The binder covers a patch of HpaR, the homoprotocatechuate degradation operon regulator of Alphaproteobacteria, where two helices meet short strands and loops. One helix presents glutamates, the other offers alanines and a leucine beside acidic residues, and the loops carry arginines.

Target sequence: MALLRAREVIMTHFRPMLARHDITEQQWRVLRVLAESGPLEATELANRASILPPSLTRIIKTMEERRFISRNKVKGDGRRARLAIRSAGLALIEDLSPERTAIYEAIEHRYGAEQQERLLDLLESLIQTESSTDQS

Starting antibody Fv: VH: QVQLQQSGSEMARPGASVKLPCKASGDSSTNYFMHWVKQRHGHGPEWIGNIYVSPAYTNYAEKFKNKVTLTVDRSSRTVYMHLSRLTSEDSAVYYCTRSAYEINFDYWGQGTSLTVSS VL: DILMTQTPLSLPVSLGDQASISCRSSQNDDYDNGNNFLEWYLQRPGQSPKLLIYKVSNRYSGVPDRFSGSGSGTDFTLKISRVEAEDLGIYYCFQDFNDIYTFGGGTKLEIK

Folding the sequences together gives this model.
């Protein structure tokens, strides 16, 4: 319950930014994952973006229509397709960058840089511990 | 109300370089791509490349990668297309055109006529 | 590299005729998205091109409804139901295929 509440409190700062650019949280996560990792198959994208596969199918369709991402066929393997970020998707990430940075800086100022660093370390530790358990 | 202002005519000698301006006015937006299009007399247009104004990302058609460089001066709201090692094949009208994400090329400059001759 | 092939190269008409212009993309990617970013432009002598149709079939603001676009896959058509004098000029198709931007060679619509 605490994790869900903390997430919601933090996300209230970002939602106005996303709404002004007419994108959702999930669309933004897809863009960030593809920009960082390069082309991915849908299963891996769903995993890295923490999006359920049925939801991702709809999100991909919308983002392709808006020219943010494309679907590319892998040469020599007709069954594999990779999702990749397009120029418009990269431009949107850069448009958001100043606002995102300002929001993070304000949160850091209010919460305290040292406290924030400790929290991030604890969250990363939790993620590493429970990710290993999920594979068993 | 968006206007794209280009120079009317440019002359150059073979082997020289030229810098073609495209100045945007009519709104304060920085969220757009500026595209460049070459059209030789009696031929169809060719897409050269684009630049996202802030921050500057560039993409070029393969044919033009070693010929063209796009830059932007944000203070003057002007995009420049730099053409190098000019030949007579570079004689053409060069258009700038602006796009958002969904509709390409709804605002065009009048074009700059470049003549390369000795 | 993508090639956009237009036919015919020249289309002589009488005013009031129906006109039909074809465009074919050399793209061979058979991927499963129905999104075709195909556009039609009209260029009159001494002018910049003007956008008529975007996303295959959508008329741009202010374009008369006598213009219609259709097609799918690699084959696209522009139709003009009743040609008027203002419609004369050169028509270009244009495709954005995964950040590859290509114009067709053009079709001149002219009076017989």
């Amino acid at each position: 319950m605490a994790l869900l509440r903390a997430r919601e409190v933090i996300m209230t700062h970002f939602r106005p930014m996303l709404a002004r650019h007419d994108i959702t949280e999930q669309q933004w996560r897809v863009l960030r994952v593809l920009a960082e990792s390069g082309p991915l198959e849908a299963t891996e994208l769903a995993n890295r973006a923490s999006i359920l596969p049925p939801s991702l199918t709809r999100i991909i369709k919308t983002m392709e229509e808006r020219r943010f991402i494309s679907r590319n066929k892998v040469k020599g393997d007709g069954r594999r397709a990779r999702l990749a970020i397009r120029s418009a998707g990269l431009a949107l990430i850069e448009d958001l960058s100043p606002e995102r940075t300002a929001i993070y800086e304000a949160i850091e100022h209010r919460y305290g840089a040292e406290q924030q660093e400790r929290l991030l370390d604890l969250l990363e530790s939790l993620i590493q511990t429970e990710s290993s358990t999920d594979q068993s | 109300q968006v206007q794209l202002q280009q120079s009317g005519s440019e002359m150059a000698r073979p082997g020289a370089s030229v810098k073609l301006p495209c100045k945007a006015s009519g709104d304060s937006s920085t969220n757009y791509f500026m595209h460049w299009v070459k059209q030789r007399h009696g031929h169809g247009p060719e897409w050269i490349g684009n630049i996202y104004v802030s921050p500057a990302y560039t993409n070029y058609a393969e044919k033009f990668k070693n010929k063209v460089t796009l830059t932007v001066d944000r203070s003057s709201r002007t995009v420049y297309m730099h053409l190098s090692r000019l030949t007579s094949e570079d004689s053409a009208v060069y258009y700038c055109t602006r796009s958002a994400y969904e509709i390409n090329f709804d605002y065009w400059g009048q074009g700059t006529s470049l003549t390369v001759s000795s | 590299d993508i090639l956009m092939t237009q036919t015919p190269l020249s289309l002589p008409v009488s005013l009031g005729d129906q006109a039909s212009i074809s465009c074919r993309s050399s793209q061979n990617d058979d991927y499963d998205n129905g999104n075709n970013f195909l556009e039609w432009y009209l260029q009159r002598p001494g002018q910049s091109p003007k956008l008529l149709i975007y996303k295959v079939s959508n008329r741009y603001s202010g374009v008369p409804d006598r213009f219609s676009g259709s097609g799918s896959g690699t084959d696209f058509t522009l139709k003009i139901s009743r040609v008027e004098a203002e419609d004369l000029g050169i028509y270009y198709c244009f495709q954005d295929f995964n950040d590859i931007y290509t114009f067709g060679g053009g079709t001149k619509l002219e009076i017989k």

Numbering is sequential along each chain. All structures and binding outcomes here are computed predictions, not measurements.

## Round 1: VH 52 and VL 37

With VH Tyr52Phe and VL Phe37Lys, the predicted association deteriorates sharply. In the starting design, VH Tyr52 in CDR-H2 rests against target Ala91 and Asp95, while VL Phe37 in CDR-L1 lies against target Glu65 and Arg67. The edits remove a hydroxyl from one and replace the other's ring with a flexible cation. The variant cannot be placed reliably, and neither edit can be blamed alone. The starting design remains the parent sequence, on which edits are made.

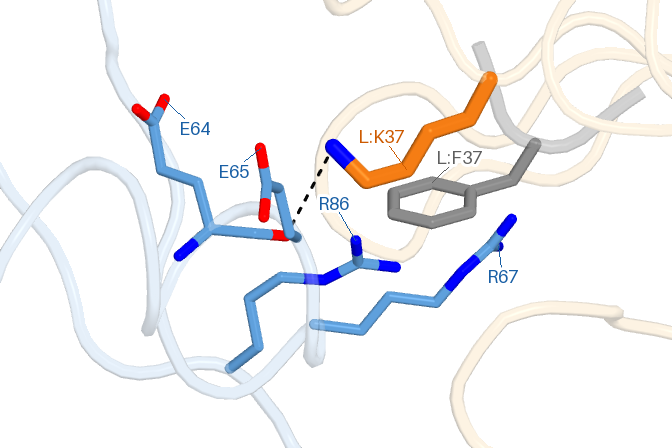
VL Phe37Lys, with the old side chain gray, the new one orange, and target Glu64, Glu65, Arg67 and Arg86 blue. Here and below, any dashes link polar atoms that lie close in one sampled model; only those that persist from model to model count as bonds in the text.

## Round 2: VL 37

For VL Phe37Val, the model expects binding to fall steeply. No dependable complex emerges. Valine is still hydrophobic, but it is short and branched, which suggests that spanning target Glu65 and Arg67 takes the reach and flat face of a ring. Phenylalanine stays.

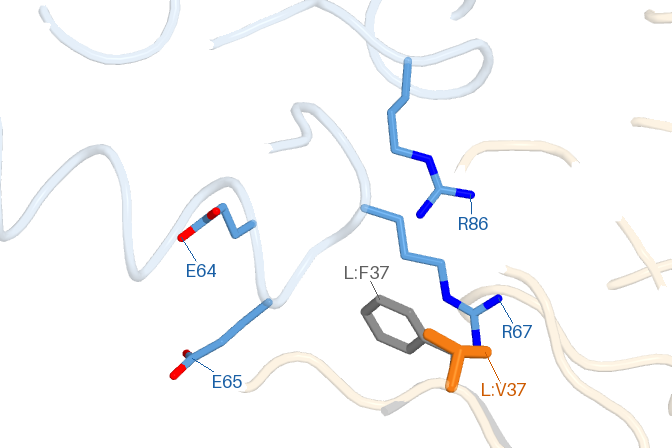
VL Phe37Val, laid onto the earlier pose, with target Glu64, Glu65, Arg67 and Arg86.

## Round 3: VH 31 and VL 37

VH Asn31His and VL Phe37Lys take predicted binding far below that of the parent sequence. VH Asn31 in CDR-H1 only grazes target Asp95, and the variant has no trustworthy pose to compare. Losing the VL 37 ring is the likelier cause, since all three variants without it fare similarly. Both edits are dropped.

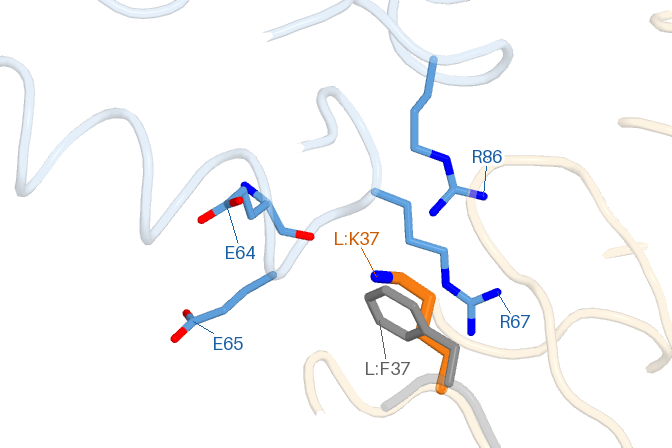
VL Phe37Lys, laid onto the earlier pose, with target Glu64, Glu65, Arg67 and Arg86.

## Round 4: VH 57

If VH Tyr57Phe is made, the binder is predicted to bind better. This CDR-H2 ring lies on target Leu90 and Ala91 before and after, and that nonpolar patch plausibly prefers it without a hydroxyl. Elsewhere, VH Asn31 settles against target Asp95, and VH Tyr101 trades a backbone hydrogen bond to target Arg67 for contact with Ala91 and Leu92. The edit enters the parent sequence.

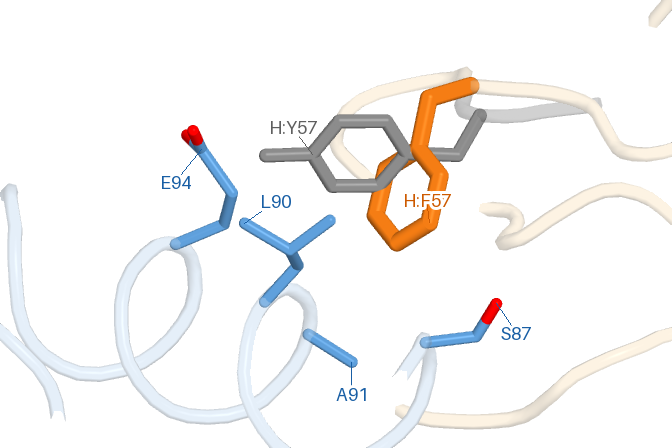
VH Tyr57Phe with target Ser87, Leu90, Ala91 and Glu94.

## Round 5: VH 102 and VL 34

The variant with VH Glu102Leu and VL Gly34Ser is modelled as a better binder than the parent sequence. VH Glu102 in CDR-H3 only brushes target Arg67, whereas leucine packs against target Glu65. Removing a negative charge near that acidic helix may help. In CDR-L1, the new serine lightly meets target Glu64, where glycine has no lasting contact. Some packing by VH Asn31 and Tyr101 is lost. Both edits are carried forward, their separate contributions unknown.

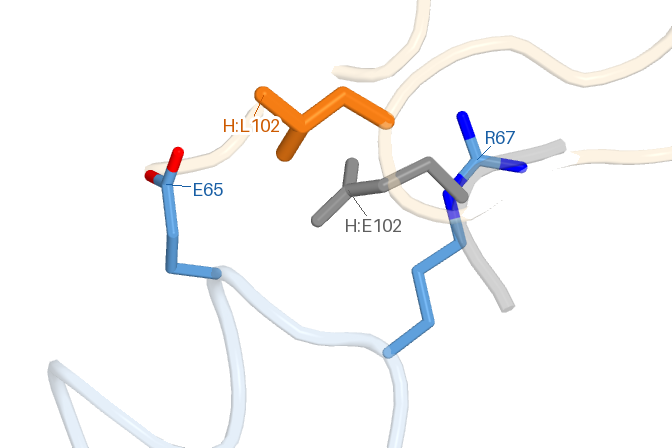
VH Glu102Leu, with the old binder laid onto the new pose, beside target Glu65 and Arg67.

## Round 6: VH 57 and VH 102

With VH Phe57Arg and VH Leu102Arg, the variant underperforms the parent sequence in computed binding. VH Arg57 keeps contact with target Leu90 and forms a salt bridge with Glu94, but leaves Ala91. VH Arg102 finds no steady partner in place of leucine's contact with target Glu65, and VL Tyr31 loses target Ala81. An added charge pair apparently does not repay the lost packing. Neither edit is kept.

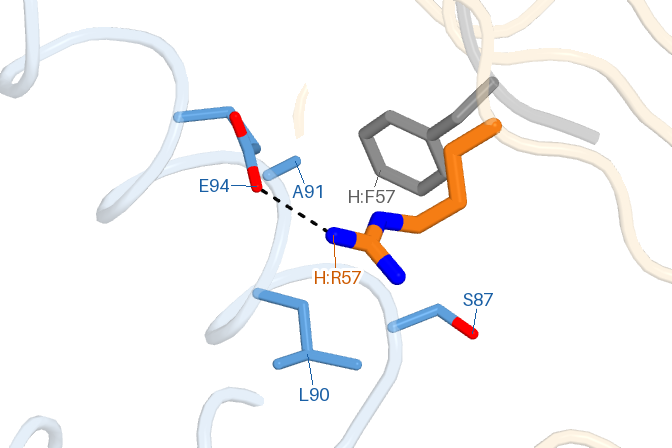
VH Phe57Arg with target Ser87, Leu90, Ala91 and Glu94.

## Round 7: VH 52 and VL 28

With VH Tyr52Phe and VL Asn28Ile, the modelled association weakens. The VH 52 ring still meets target Ala91, but isoleucine in CDR-L1 gives up asparagine's faint contact with target Lys73, and VH Leu102 comes off target Glu65. Each edit removes a polar group, and either could be responsible. The parent sequence stands.

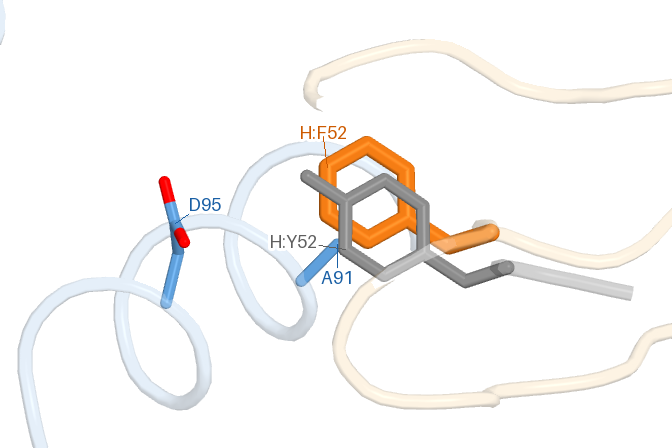
VH Tyr52Phe with target Ala91 and Asp95.

## Round 8: VH 52

For VH Tyr52Asp, the model expects binding to fall. Aspartate still reaches target Ala91, but it offers less surface than tyrosine and brings negative charge near target Asp95, both plausible costs. VH Phe33 also loses target Ser87, and VL Tyr31 loses target Arg71 and Ala81. Tyrosine is retained.

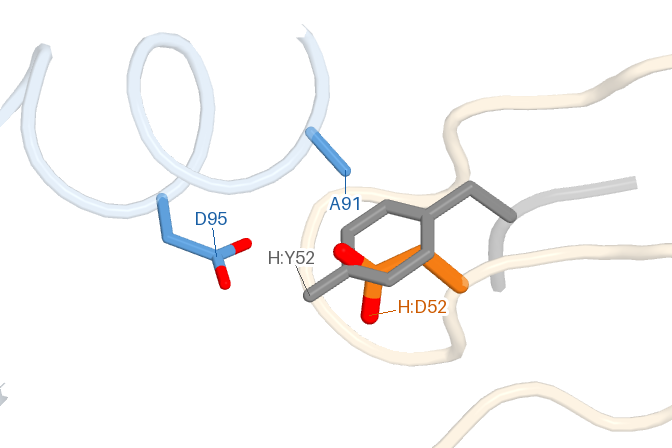
VH Tyr52Asp with target Ala91 and Asp95.

## Round 9: VH 103 and VL 34

VH Ile103Gln and VL Ser34Asn leave predicted binding about level with the parent sequence. Either residue at VH 103 in CDR-H3 merely skims target Arg67, and VL Asn34 loses serine's light touch on target Glu64. VH Tyr101 gains packing with target Ala91 and Leu92 and a hydrogen bond to Asp95, while VH Leu102 loses target Glu65. These shifts may cancel out. The edits are not adopted.

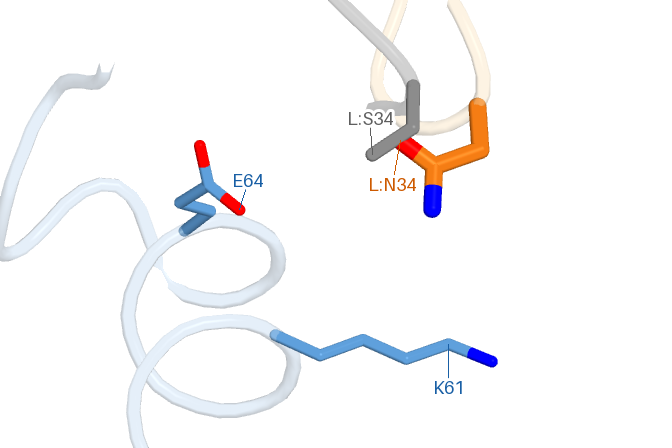
VL Ser34Asn with target Lys61 and Glu64.

## Round 10: Glutamine at VL 99

If VL Asp99Gln is made, the binder is expected to bind far worse. This CDR-L3 aspartate lies against target Arg86, forms a salt bridge with it, and hydrogen-bonds to both the backbone and side chain of target Ser87. Glutamine, longer and neutral, yields no credible pose, so either length or charge could matter. The edit is discarded.

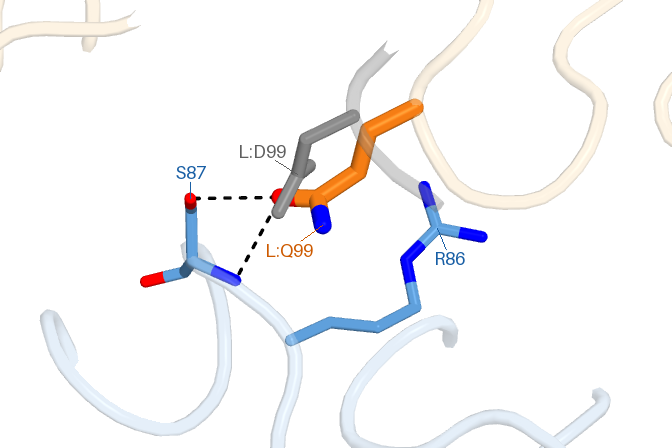
VL Asp99Gln with target Arg86 and Ser87.

## Round 11: Asparagine at VL 99

The VL Asp99Asn variant is predicted to be a much worse binder than the parent sequence. Asparagine nearly matches aspartate in shape, yet the complex again cannot be placed with confidence. This points to the carboxylate itself, which can pair with target Arg86 while accepting hydrogen bonds from Ser87. Aspartate stays.

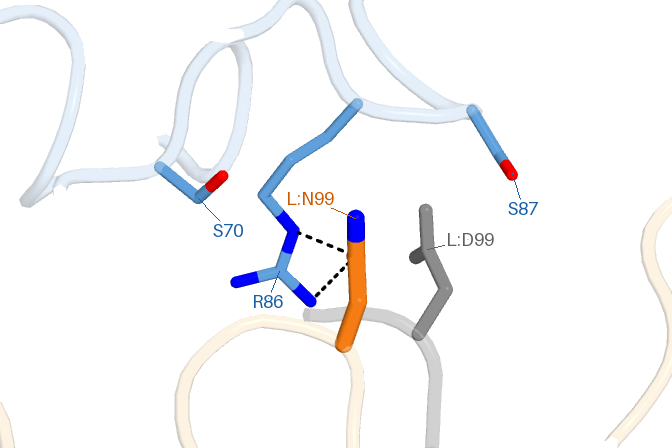
VL Asp99Asn with target Ser70, Arg86 and Ser87.

## Round 12: VH 33 and VH 52

The variant with VH Phe33Tyr and VH Tyr52Phe underperforms the parent sequence in predicted binding. VH Phe33 in CDR-H1 sits on target Ser87 and Ala88. Tyrosine keeps the Ala88 packing and hydrogen-bonds to both backbones and the serine side chain, while VH Phe52 stays on target Ala91. The contacts do not explain the decline, and round 7 leaves VH Tyr52Phe a possible cause. Neither edit is retained.

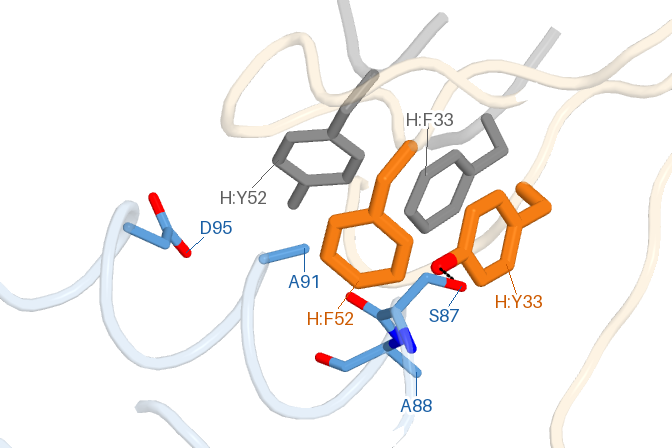
VH Phe33Tyr and VH Tyr52Phe with target Ser87, Ala88, Ala91 and Asp95.

## Round 13: VH 33 and VL 99

With VH Phe33Tyr and VL Asp99Thr, the computed association deteriorates greatly. No reliable pose shows what either new side chain does around target Ser87. Threonine cannot form the salt bridge to target Arg86, and rounds 10 and 11 suggest that losing the carboxylate is enough, although the tyrosine may contribute. The parent sequence is unchanged.

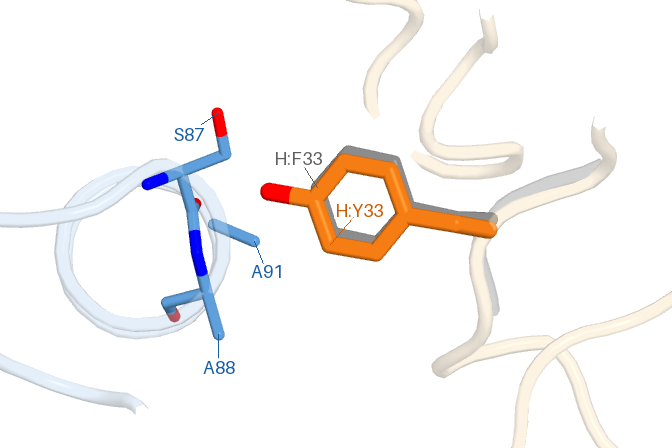
VH Phe33Tyr, laid onto the earlier pose, with target Ser87, Ala88 and Ala91.

## Round 14: VL 34 and VL 101

For VL Ser34Glu and VL Tyr101Gly, the model expects a large fall in binding. The glancing contact of VL 34 moves from target Glu64 to Lys73, and glycine in CDR-L3 loses tyrosine's slight contact with target Arg86. New contacts appear, including a backbone hydrogen bond between VL Asp32 and target Lys73, but VH Leu102 and VL Tyr31 lose packing. Repulsion from the acidic helix, or loss of a ring that supports the binder's loops, could underlie the rearrangement. Both edits are dropped.

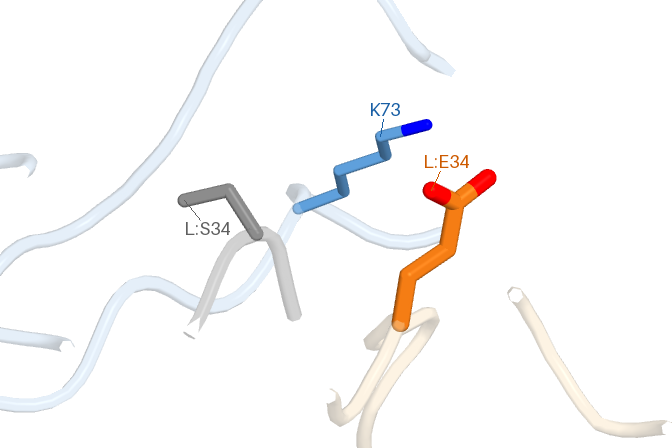
VL Ser34Glu, with the old binder laid onto the new pose, beside target Lys73.

## Round 15: VH 55 and VH 104

VH Pro55Ile and VH Asn104Ser raise predicted binding above that of the parent sequence. In CDR-H2, proline meets only target Glu94, whereas isoleucine spreads across Ala91, Glu94 and Asp95. In CDR-H3, serine hydrogen-bonds to target Arg67, which asparagine scarcely reaches. VL Tyr31 gains a hydrogen bond to the backbone of target Arg79, while VH Phe33 loses target Ser87. Broader packing and a well-placed hydroxyl may both help, and the edits are kept together.

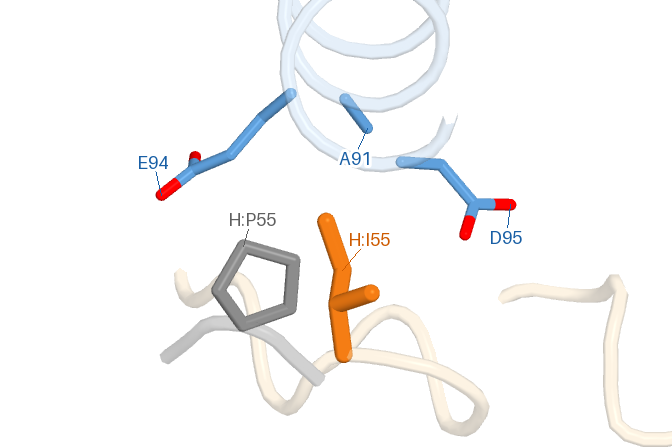
VH Pro55Ile with target Ala91, Glu94 and Asp95.

## The resulting design

The best design combines VH Pro55Ile, Tyr57Phe, Glu102Leu and Asn104Ser with VL Gly34Ser. It is predicted to bind far better than the start, through a confidently modelled interface.

Final sequence: VH: QVQLQQSGSEMARPGASVKLPCKASGDSSTNYFMHWVKQRHGHGPEWIGNIYVSIAFTNYAEKFKNKVTLTVDRSSRTVYMHLSRLTSEDSAVYYCTRSAYLISFDYWGQGTSLTVSS VL: DILMTQTPLSLPVSLGDQASISCRSSQNDDYDNSNNFLEWYLQRPGQSPKLLIYKVSNRYSGVPDRFSGSGSGTDFTLKISRVEAEDLGIYYCFQDFNDIYTFGGGTKLEIK

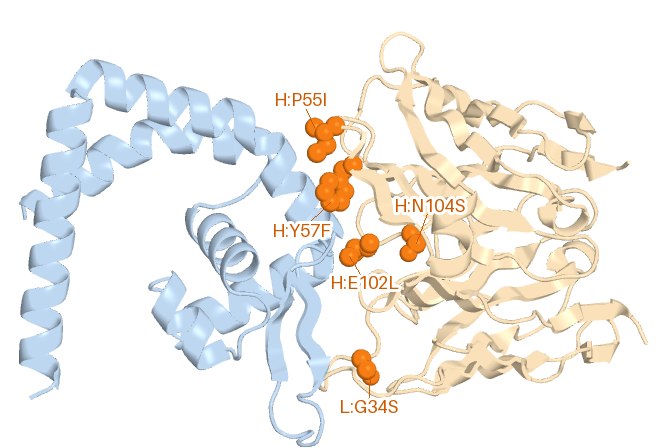
The final complex, with the target pale blue, the binder pale orange, and side chains that differ from the start as orange spheres.

The predictions favor carboxylates facing the target's Arg67 and Arg86. VL Asp99, engaging target Arg86 and Ser87, has the clearest support. VL Glu39 and Asp96 also form salt bridges there, though neither is varied. An aromatic ring at VL 37 is favored over target Glu65 and Arg67, and the small, polar VH Ser104 adds a hydrogen bond to that arginine. VL Tyr31, also untested, covers the neighboring strands and loop.

On the helices, the predictions favor nonpolar packing even beside acidic residues: VH Phe33, Tyr52, Ile55 and Phe57 around target Ala88 to Asp95, and VH Leu102 on target Glu65. Of these, only VH 52 and 57 are tested singly. The changes to avoid are neutralizing VL Asp99, removing the VL Phe37 ring and placing aspartate at VH 52. Paired edits also argue against arginines at VH 57 and 102, and against glutamate at VL 34 combined with glycine at VL 101.